User: The target is GTP cyclohydrolase 1 type 2 homolog.

Target sequence: MAQLSDIIAWCNQTLKAHEFRDYAPNGLQIEGTAEVRKILCAVTASQDAIDAAISAKADLLLVHHGYFWKGEPYPITGMRGNRIKSLIKHDISLVGYHLPLDSHPTLGNNAAIAEILELENIEALDPSERNPIGNIGYLNKPISPQDFKAFLSERLGFDAIHLDAQKTNIQKVGFCTGAAQDFITKAAEQNCDAYISGEVSERTFYEAKELDVHYYACGHHATERYGVQRLAKAISEQFNIEYSYFELNNPI

Starting nanobody, numbered sequentially: DVQLQESGGGSVQAGGSLTLSCTASGLLVRFRTLGWYRQAPGKERELIATITWTGRTKYKDSVQGRFIITRDNTGDNTKSTVTLQMNRLKPEDTAVYYCNTENYATLVETWGQGTRVTVSS

Predicted structure:
Amino acid sequence: MAQLSDIIAWCNQTLKAHEFRDYAPNGLQIEGTAEVRKILCAVTASQDAIDAAISAKADLLLVHHGYFWKGEPYPITGMRGNRIKSLIKHDISLVGYHLPLDSHPTLGNNAAIAEILELENIEALDPSERNPIGNIGYLNKPISPQDFKAFLSERLGFDAIHLDAQKTNIQKVGFCTGAAQDFITKAAEQNCDAYISGEVSERTFYEAKELDVHYYACGHHATERYGVQRLAKAISEQFNIEYSYFELNNPI
Amino acid sequence: DVQLQESGGGSVQAGGSLTLSCTASGLLVRFRTLGWYRQAPGKERELIATITWTGRTKYKDSVQGRFIITRDNTGDNTKSTVTLQMNRLKPEDTAVYYCNTENYATLVETWGQGTRVTVSS
């Protein structure tokens, strides 16, 4: 059993949350019980994830995609209201880490992707970023674009969408999890053979061809399920508390 | 679904050699990292060698220089054969040897049935 405030302070310091300008609050979003015995982690704080946390008797729901995004209306009504009422009624805290959990060099989503794909010599996708949310890495030998699609699909468990380019071999790979398809221009500037993100736009089809960078959409959910699990495990080890992960098949 | 089947276990005198084989089959298994673990009597299962889809290897210190892991991905994404050449065997190498792989999307491990190696002094 651990204090909520100690867990939040540890996470904020570990992830350097104060160094990020983000689109939603990082850290505590909805305050529940002060004492935490069990964490449930999930990618997104959906009603299904809240229901799973209630069933598991979790005190803390840890997510990558929480609430209070820029541009959301202030009144708490409808679907958002139902989620928040469920958390408050059951005294469950909501804690979210967005960009800090994408960026972290060992716990982060990008770090997990680099490990899973066995990429070496990791560099920032955008060298001007103090805390990069996207990276470049190298396969230890070249691979065809078709074999790379199969490799990504096997390793990430998502039937990767491949937007073709001219290069016949892939070795230098840019990557950024989630909805970062527009960073293909940064990958091109860095002379990447391929660029990986989660989602895809209609315009990405033309950009891949014209920039000569193979593009692979590997799933927003599928590329971002690792950070919350790594963070929850680190919290569990630091504070000697139980955790579990809630998976829901999200095809995006 | 990946299936793993080990073979090549047996008894040998100290200083001898054995070759273990693991046949891995399944959709896209070519791209999996495959490993050998062993479990000595009364001990926990331990990782001793891995080989990536590109042939990069890693060894536990106690077998480095004596064991050689190799891999054959002959053109078919659905099959892979991994070999563990064990040289200069010692009585402490006595164990059941298991082939293993992990699904990185689900973090679920797959294990073979194991093959017994006995090294007598």

Reply: All structures and outcomes here come from computational predictions of the binding interface, and none is measured.

User: Can the R30W mutant out-bind the starting nanobody, our parent?

Reply: No, it is predicted to fall far short. The binder's Arg30, in CDR1, forms a salt bridge with Asp147 on a target helix. With tryptophan there, the complex cannot be modelled reliably. The missing charge or the bulky ring could be responsible.

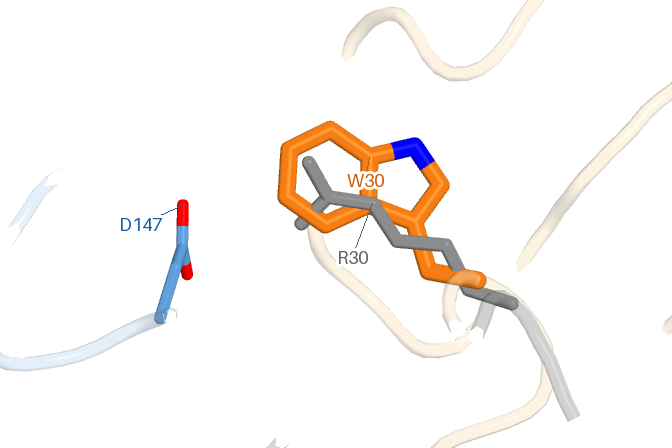
R30W beside the target's Asp147, with the old side chain gray, the new one orange and target residues blue. Each close-up shows one of several predicted models, with close polar atoms joined by dashes; the discussion ignores those that don't recur across predictions.

User: Would R32P with A105L bind less well than the parent?

Reply: Yes, far less well, by prediction. The binder's Arg32 lies against the target's Glu154 and pairs with its charge, while Ala105 in CDR3 touches the target's Leu156. The mutant has no dependable pose. Proline removes the charge and restricts the backbone, and leucine may be too large, but their effects cannot be separated.

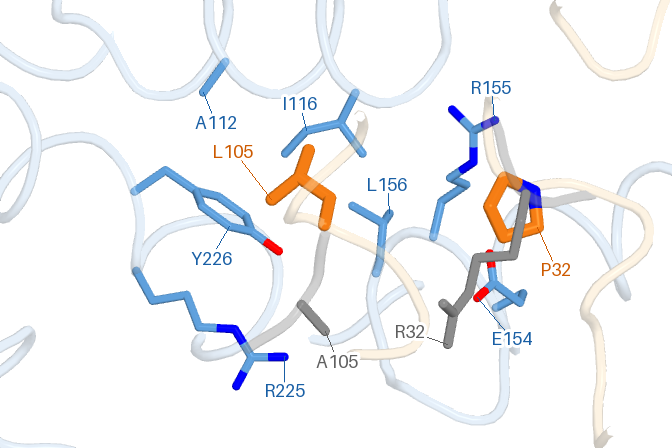
R32P and A105L laid onto the parent's pose, near the target's Glu154, Arg155 and Leu156.

User: Does Y104L retain, exceed or fall short of the parent's binding?

Reply: It is predicted to fall short. Tyr104, in CDR3, rests against the target's Ile116 and Arg155 and hydrogen-bonds to the backbone of the target's Tyr226. Leucine keeps the packing but loses that bond, and the binder's Thr33 also loses its hydrogen bond to Arg155. Hydrophobic contact alone seems unable to replace tyrosine's ring and hydroxyl.

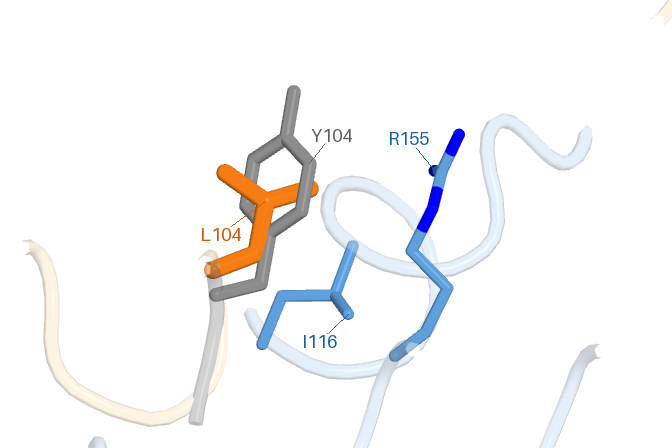
Y104L with the target's Ile116 and Arg155.

User: Is L28V a tighter or a looser binder than the parent?

Reply: Much looser, in the prediction. Both leucine and the shorter valine touch the target's Glu154 from CDR1. Elsewhere, the binder's Tyr104 gains a hydrogen bond to the target's Glu118, while Thr33 loses its bond to the target's Arg155. Valine may shift the loop, though these contacts do not readily explain so large a drop.

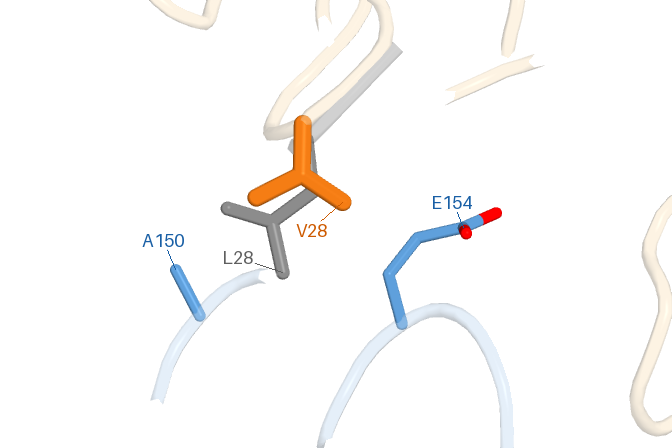
L28V with the target's Ala150 and Glu154.

User: How would you describe the impact of N103D on binding?

Reply: Strongly negative, as modelled. Neither asparagine nor aspartate at this CDR3 position has a lasting contact with the target, yet the bond from the binder's Thr33 to the target's Arg155 disappears again. The effect is probably indirect, perhaps through the loop's shape or the added charge near an acidic surface.

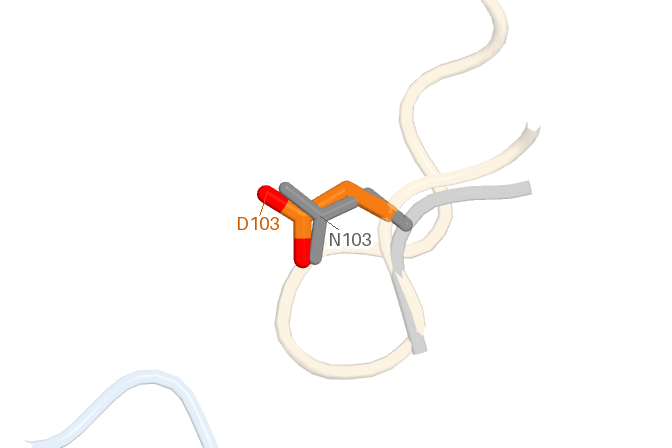
N103D, with no target residue close enough to be drawn.

User: Should F31W be avoided?

Reply: Yes, predicted binding drops. Phe31, in CDR1, sits against the target's helical Asp147, Ala150 and Phe151, with a backbone hydrogen bond to Arg155. Tryptophan keeps all this and also reaches the target's Ile143 and Glu154. The wider contact brings no benefit, possibly because the larger ring fits less comfortably.

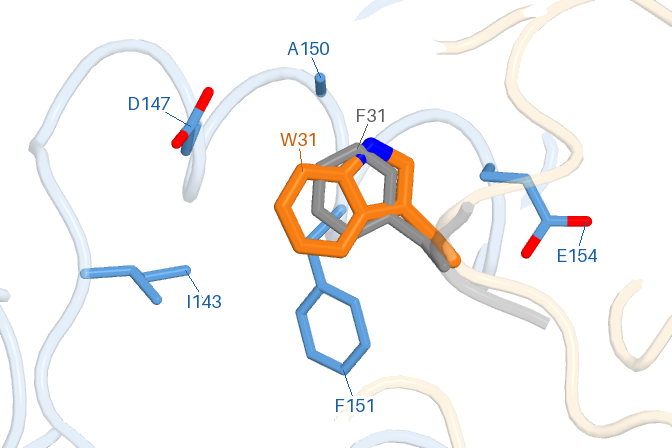
F31W among the target's Ile143, Asp147, Ala150, Phe151 and Glu154.

User: Can T52S with W53Y out-bind the parent?

Reply: Yes, it is predicted to, and this mutant becomes the parent. In CDR2, Thr52 rests against the target's Glu118, whereas serine only grazes it. Trp53 contacts the target's Ile143 and Phe151, and tyrosine keeps just Phe151. Smaller side chains may let the loop settle better, but the contacts show neither a clear reason nor which substitution helps.

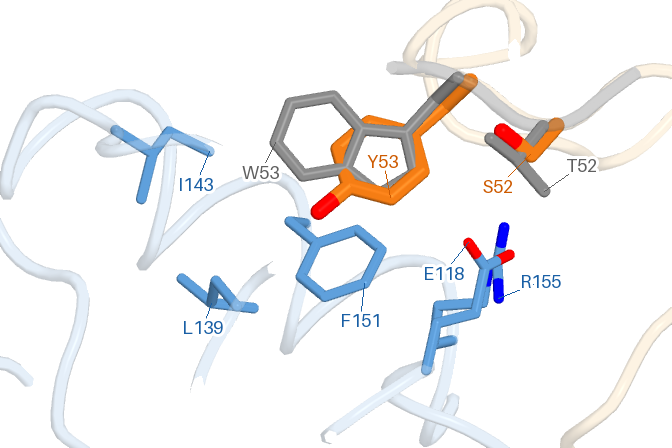
T52S and W53Y near the target's Glu118, Ile143 and Phe151.

User: Would V29I with Y104G bind less well than the parent?

Reply: Yes, predicted binding is far weaker. Position 29 in CDR1 has no regular target contact with either side chain. Glycine at 104 gives up tyrosine's packing and its bond to the target's Tyr226, and only brushes the target's Glu154 and Arg155. The binder's Thr54 gains a hydrogen bond to the target's Glu118. Losing the ring is the likelier cause, although V29I may contribute.

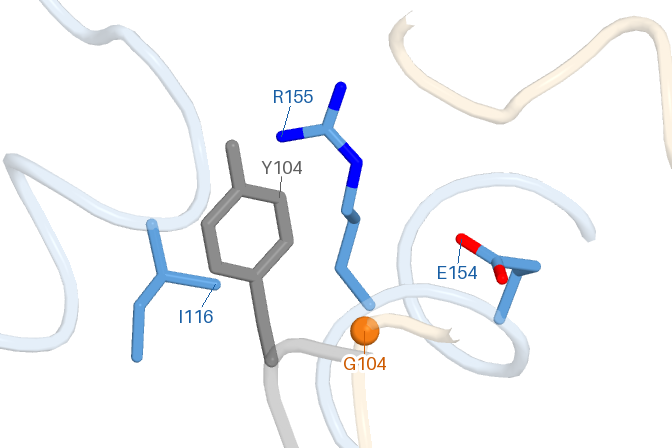
Y104G near the target's Ile116, Glu154 and Arg155.

User: Does T54D retain, exceed or fall short of the parent's binding?

Reply: It exceeds it in the prediction and is carried forward. Thr54, in CDR2, hydrogen-bonds to Asn140 and touches Lys141 in a target loop. Aspartate trades these contacts for a position near the target's Glu118, where like charges would normally repel. However, the binder's Arg56 gains a salt bridge with Glu118, so the benefit may come from reorganizing nearby charges.

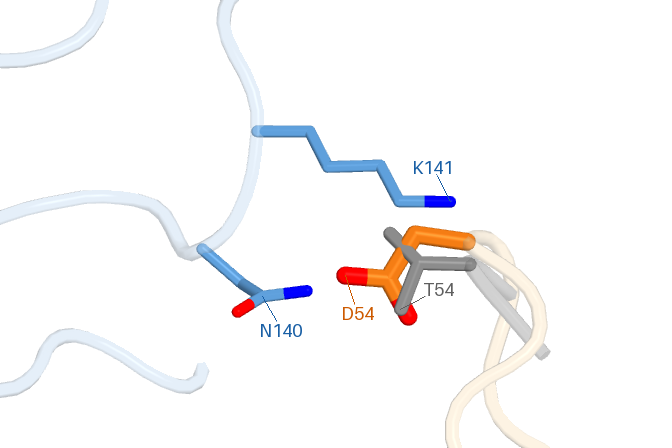
T54D beside the target's Asn140 and Lys141.

User: Is T33R with R56K tighter or looser than the parent?

Reply: Tighter, by prediction, so both substitutions join the parent. Thr33 in CDR1 hydrogen-bonds to the target's Glu118 and Arg155. Arginine instead lies along Glu118 and forms a salt bridge with it, despite approaching the positive Arg155. In CDR2, lysine keeps Arg56's salt bridge to the target's Glu120 but lets go of Glu118 and Asn140. Giving each glutamate its own positive partner may be what helps, though neither substitution is tested alone.

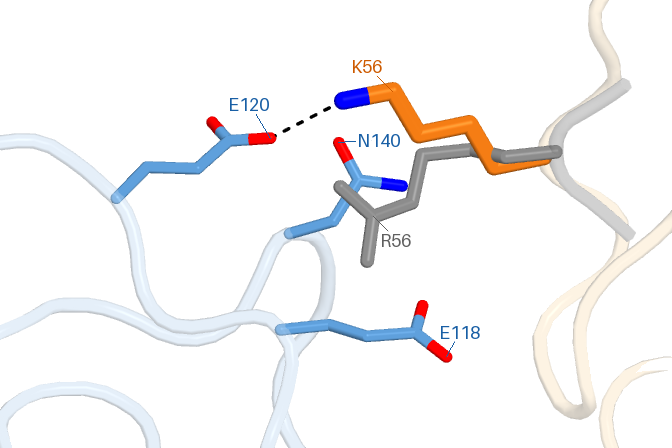
R56K with the target's Glu118, Glu120 and Asn140.

User: What impact does D54E with Y104D have on binding?

Reply: A strongly negative one is predicted. In the current parent, Asp54 hydrogen-bonds to the target's Asn140 and makes a backbone hydrogen bond with Lys141. Glutamate lengthens that side chain, while aspartate at 104 puts a small acid where a ring lay against the target's Ile116 and Arg155. No reliable pose emerges, and either change could be responsible.

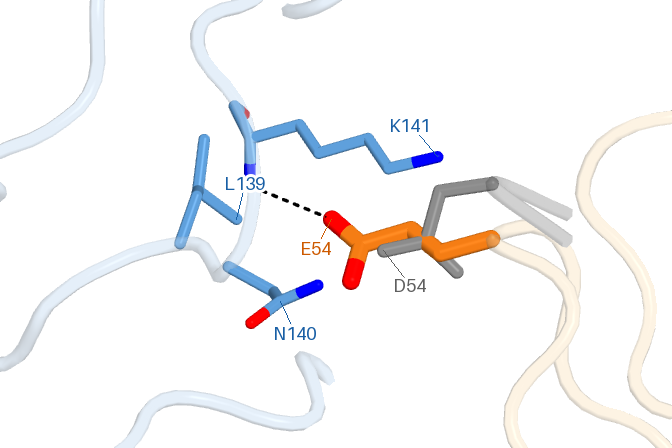
D54E near the target's Leu139, Asn140 and Lys141.

User: Should D54T with Y104R be avoided?

Reply: Yes, modelled binding drops sharply. Threonine at 54 bonds to the target's Asn140 and touches Lys141, but loses the backbone bond. Arginine at 104 still lies against the target's Ile116 and Arg155, without the bond to Tyr226. The binder's Ser52 also loses a hydrogen bond it makes to the target's Glu118 in this parent. Undoing the helpful T54D and removing the tyrosine probably both cost something.

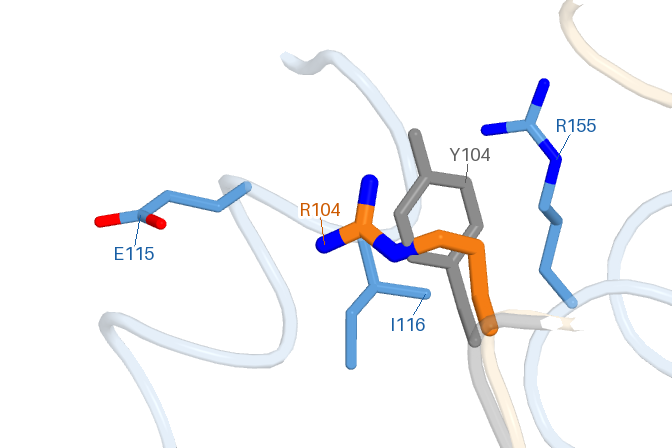
Y104R with the target's Glu115, Ile116 and Arg155.

User: Can D54N with Y104V out-bind the parent?

Reply: No, it is expected to fall far short. Asparagine at 54 removes the charge and keeps the backbone bond with the target's Lys141, but not the bond to Asn140. Valine at 104 reaches only the target's Ile116, leaving Arg155 and Tyr226. The blame cannot be divided, though every replacement of Tyr104 so far accompanies a loss.

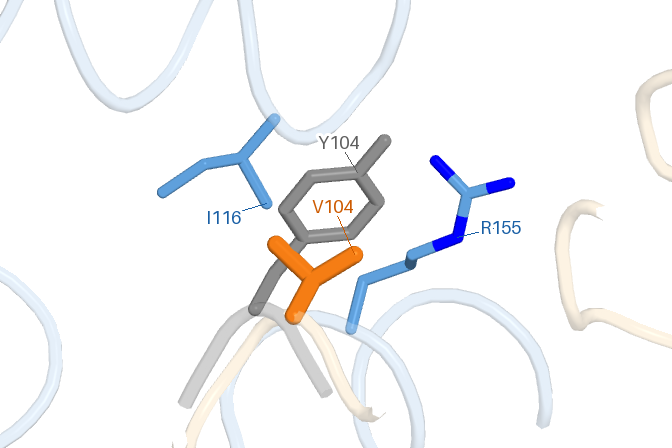
Y104V with the target's Ile116 and Arg155.

User: Would D54Q bind less well than the parent?

Reply: Yes, far less well in the model. Glutamine spreads over the target's Leu139, Asn140 and Lys141, bonding to the backbone of the last two, and the binder's Tyr53 gains contact with the target's Ile143. But the binder's Arg33 loses its packing and salt bridge with the target's Glu118. That suggests the short, charged aspartate helps keep Arg33 in place, which matters more than the added contacts.

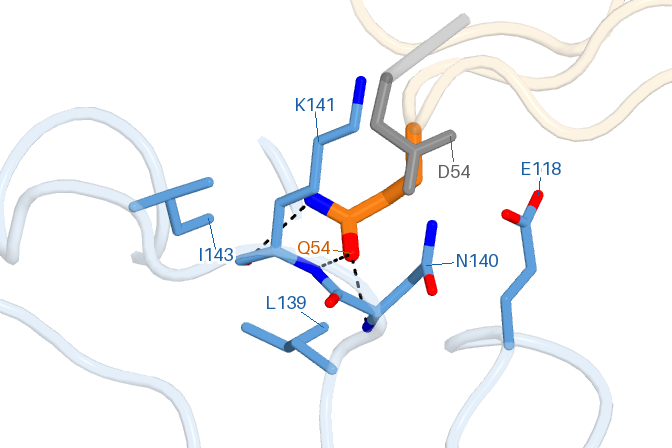
D54Q among the target's Glu118, Leu139, Asn140, Lys141 and Ile143.

User: Does R32N with A105I retain, exceed or fall short of the parent's binding?

Reply: It falls far short, according to the prediction, and has no trustworthy pose. Asparagine cannot reproduce Arg32's salt bridge with the target's Glu154. The binder's Ala105 now lightly skirts the target's Arg155, Leu156, Gly157, Arg225 and Tyr226, so isoleucine may lack room. As before, changing both positions leaves the cause unresolved.

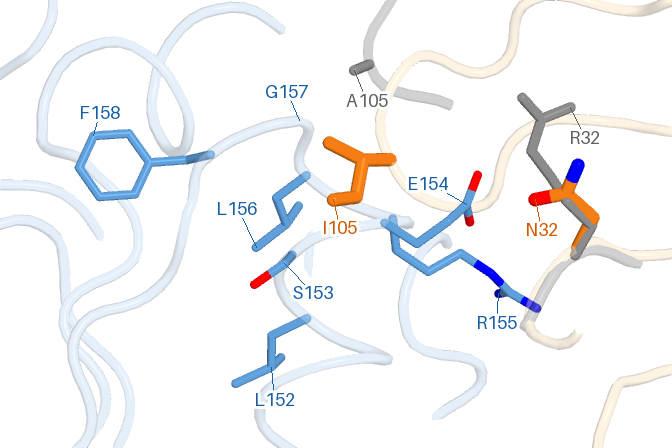
R32N and A105I laid onto the parent's pose, near the target's Glu154, Arg155, Leu156 and Gly157.

User: Is R30N with K56T tighter or looser than the parent?

Reply: Neither: predicted affinity is about the same, and the parent stays. Asparagine at 30 loses the salt bridge to the target's Asp147. Threonine at 56 loses the one to Glu120 and hydrogen-bonds to the target's Asn140, while the binder's Asp54 loses that partner. Both bridges seem dispensable in this combination, hinting that R30W suffered from bulk more than from lost charge, though its parent was different.

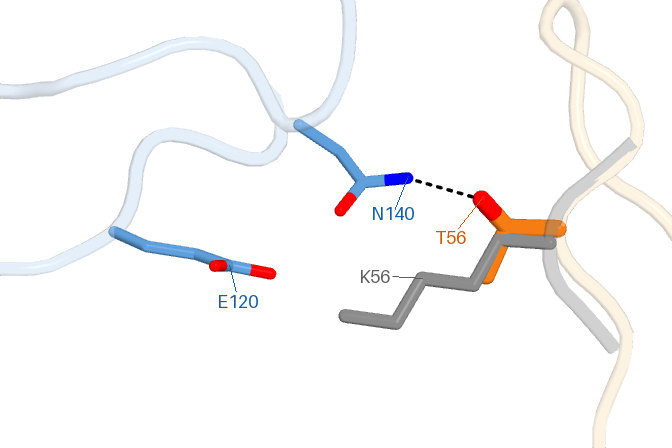
K56T with the target's Glu120 and Asn140.

User: How would you describe the impact of R32Y with Y53E?

Reply: Very negative, most likely, judging by the prediction. Tyrosine at 32 cannot form the salt bridge with the target's Glu154, and glutamate at 53 replaces a ring resting on the target's Phe151 with a charge. The mutant cannot be placed with confidence, and both changes are plausible causes.

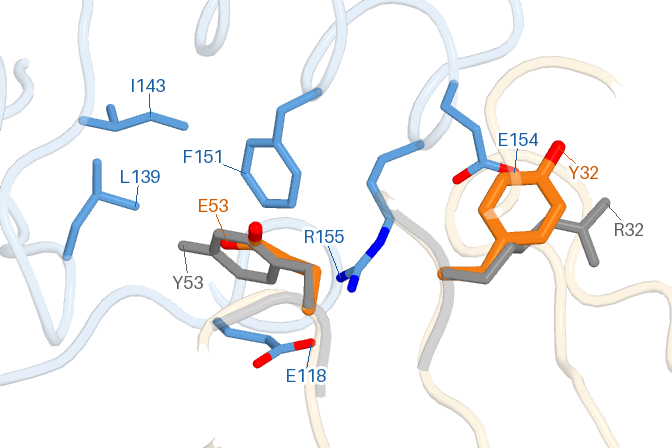
R32Y and Y53E laid onto the parent's pose, near the target's Glu118, Phe151, Glu154 and Arg155.

User: Which design is best overall?

Reply: The one carrying T33R, T52S, W53Y, T54D and R56K. It is predicted to bind far better than the start, with a confidently modelled interface.

Final sequence: DVQLQESGGGSVQAGGSLTLSCTASGLLVRFRRLGWYRQAPGKERELIATISYDGKTKYKDSVQGRFIITRDNTGDNTKSTVTLQMNRLKPEDTAVYYCNTENYATLVETWGQGTRVTVSS

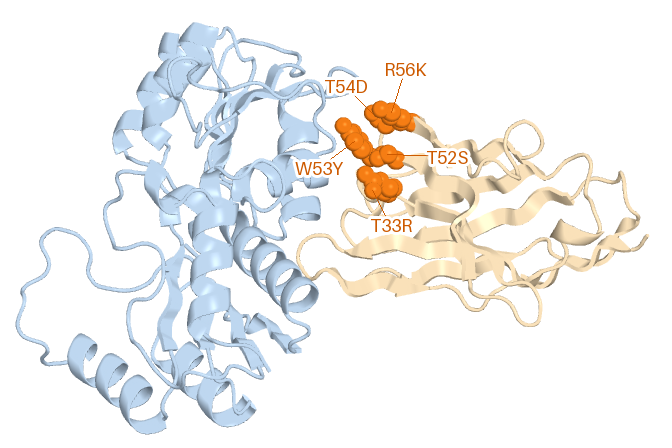
The whole final complex, with the target pale blue, the binder pale orange and side chains that differ from the start as orange spheres.

User: What does this target want from a binder?

Reply: The predictions favor rings on its hydrophobic patches and well-placed positive charges at its glutamates. The binder's Phe31 and Tyr53 meet the target's Phe151, and Tyr104 covers the target's Ile116 and Arg155 while bonding to Tyr226's backbone. The binder's Arg32 and Arg33 pair with the target's Glu154 and Glu118, supported by a small Ser52 and a short, acidic Asp54. The salt bridges from binder positions 30 and 56 appear more negotiable.

The predictions disfavor tryptophan at binder positions 30 and 31, valine at 28, aspartate at 103, glutamine at 54 and replacing Tyr104. Removing Arg32, enlarging Ala105 and putting an acid at 53 also look risky, though each appears only alongside another substitution. Extra contact is no guarantee of better predicted binding, especially when it displaces the pairing between the binder's Arg33 and the target's Glu118.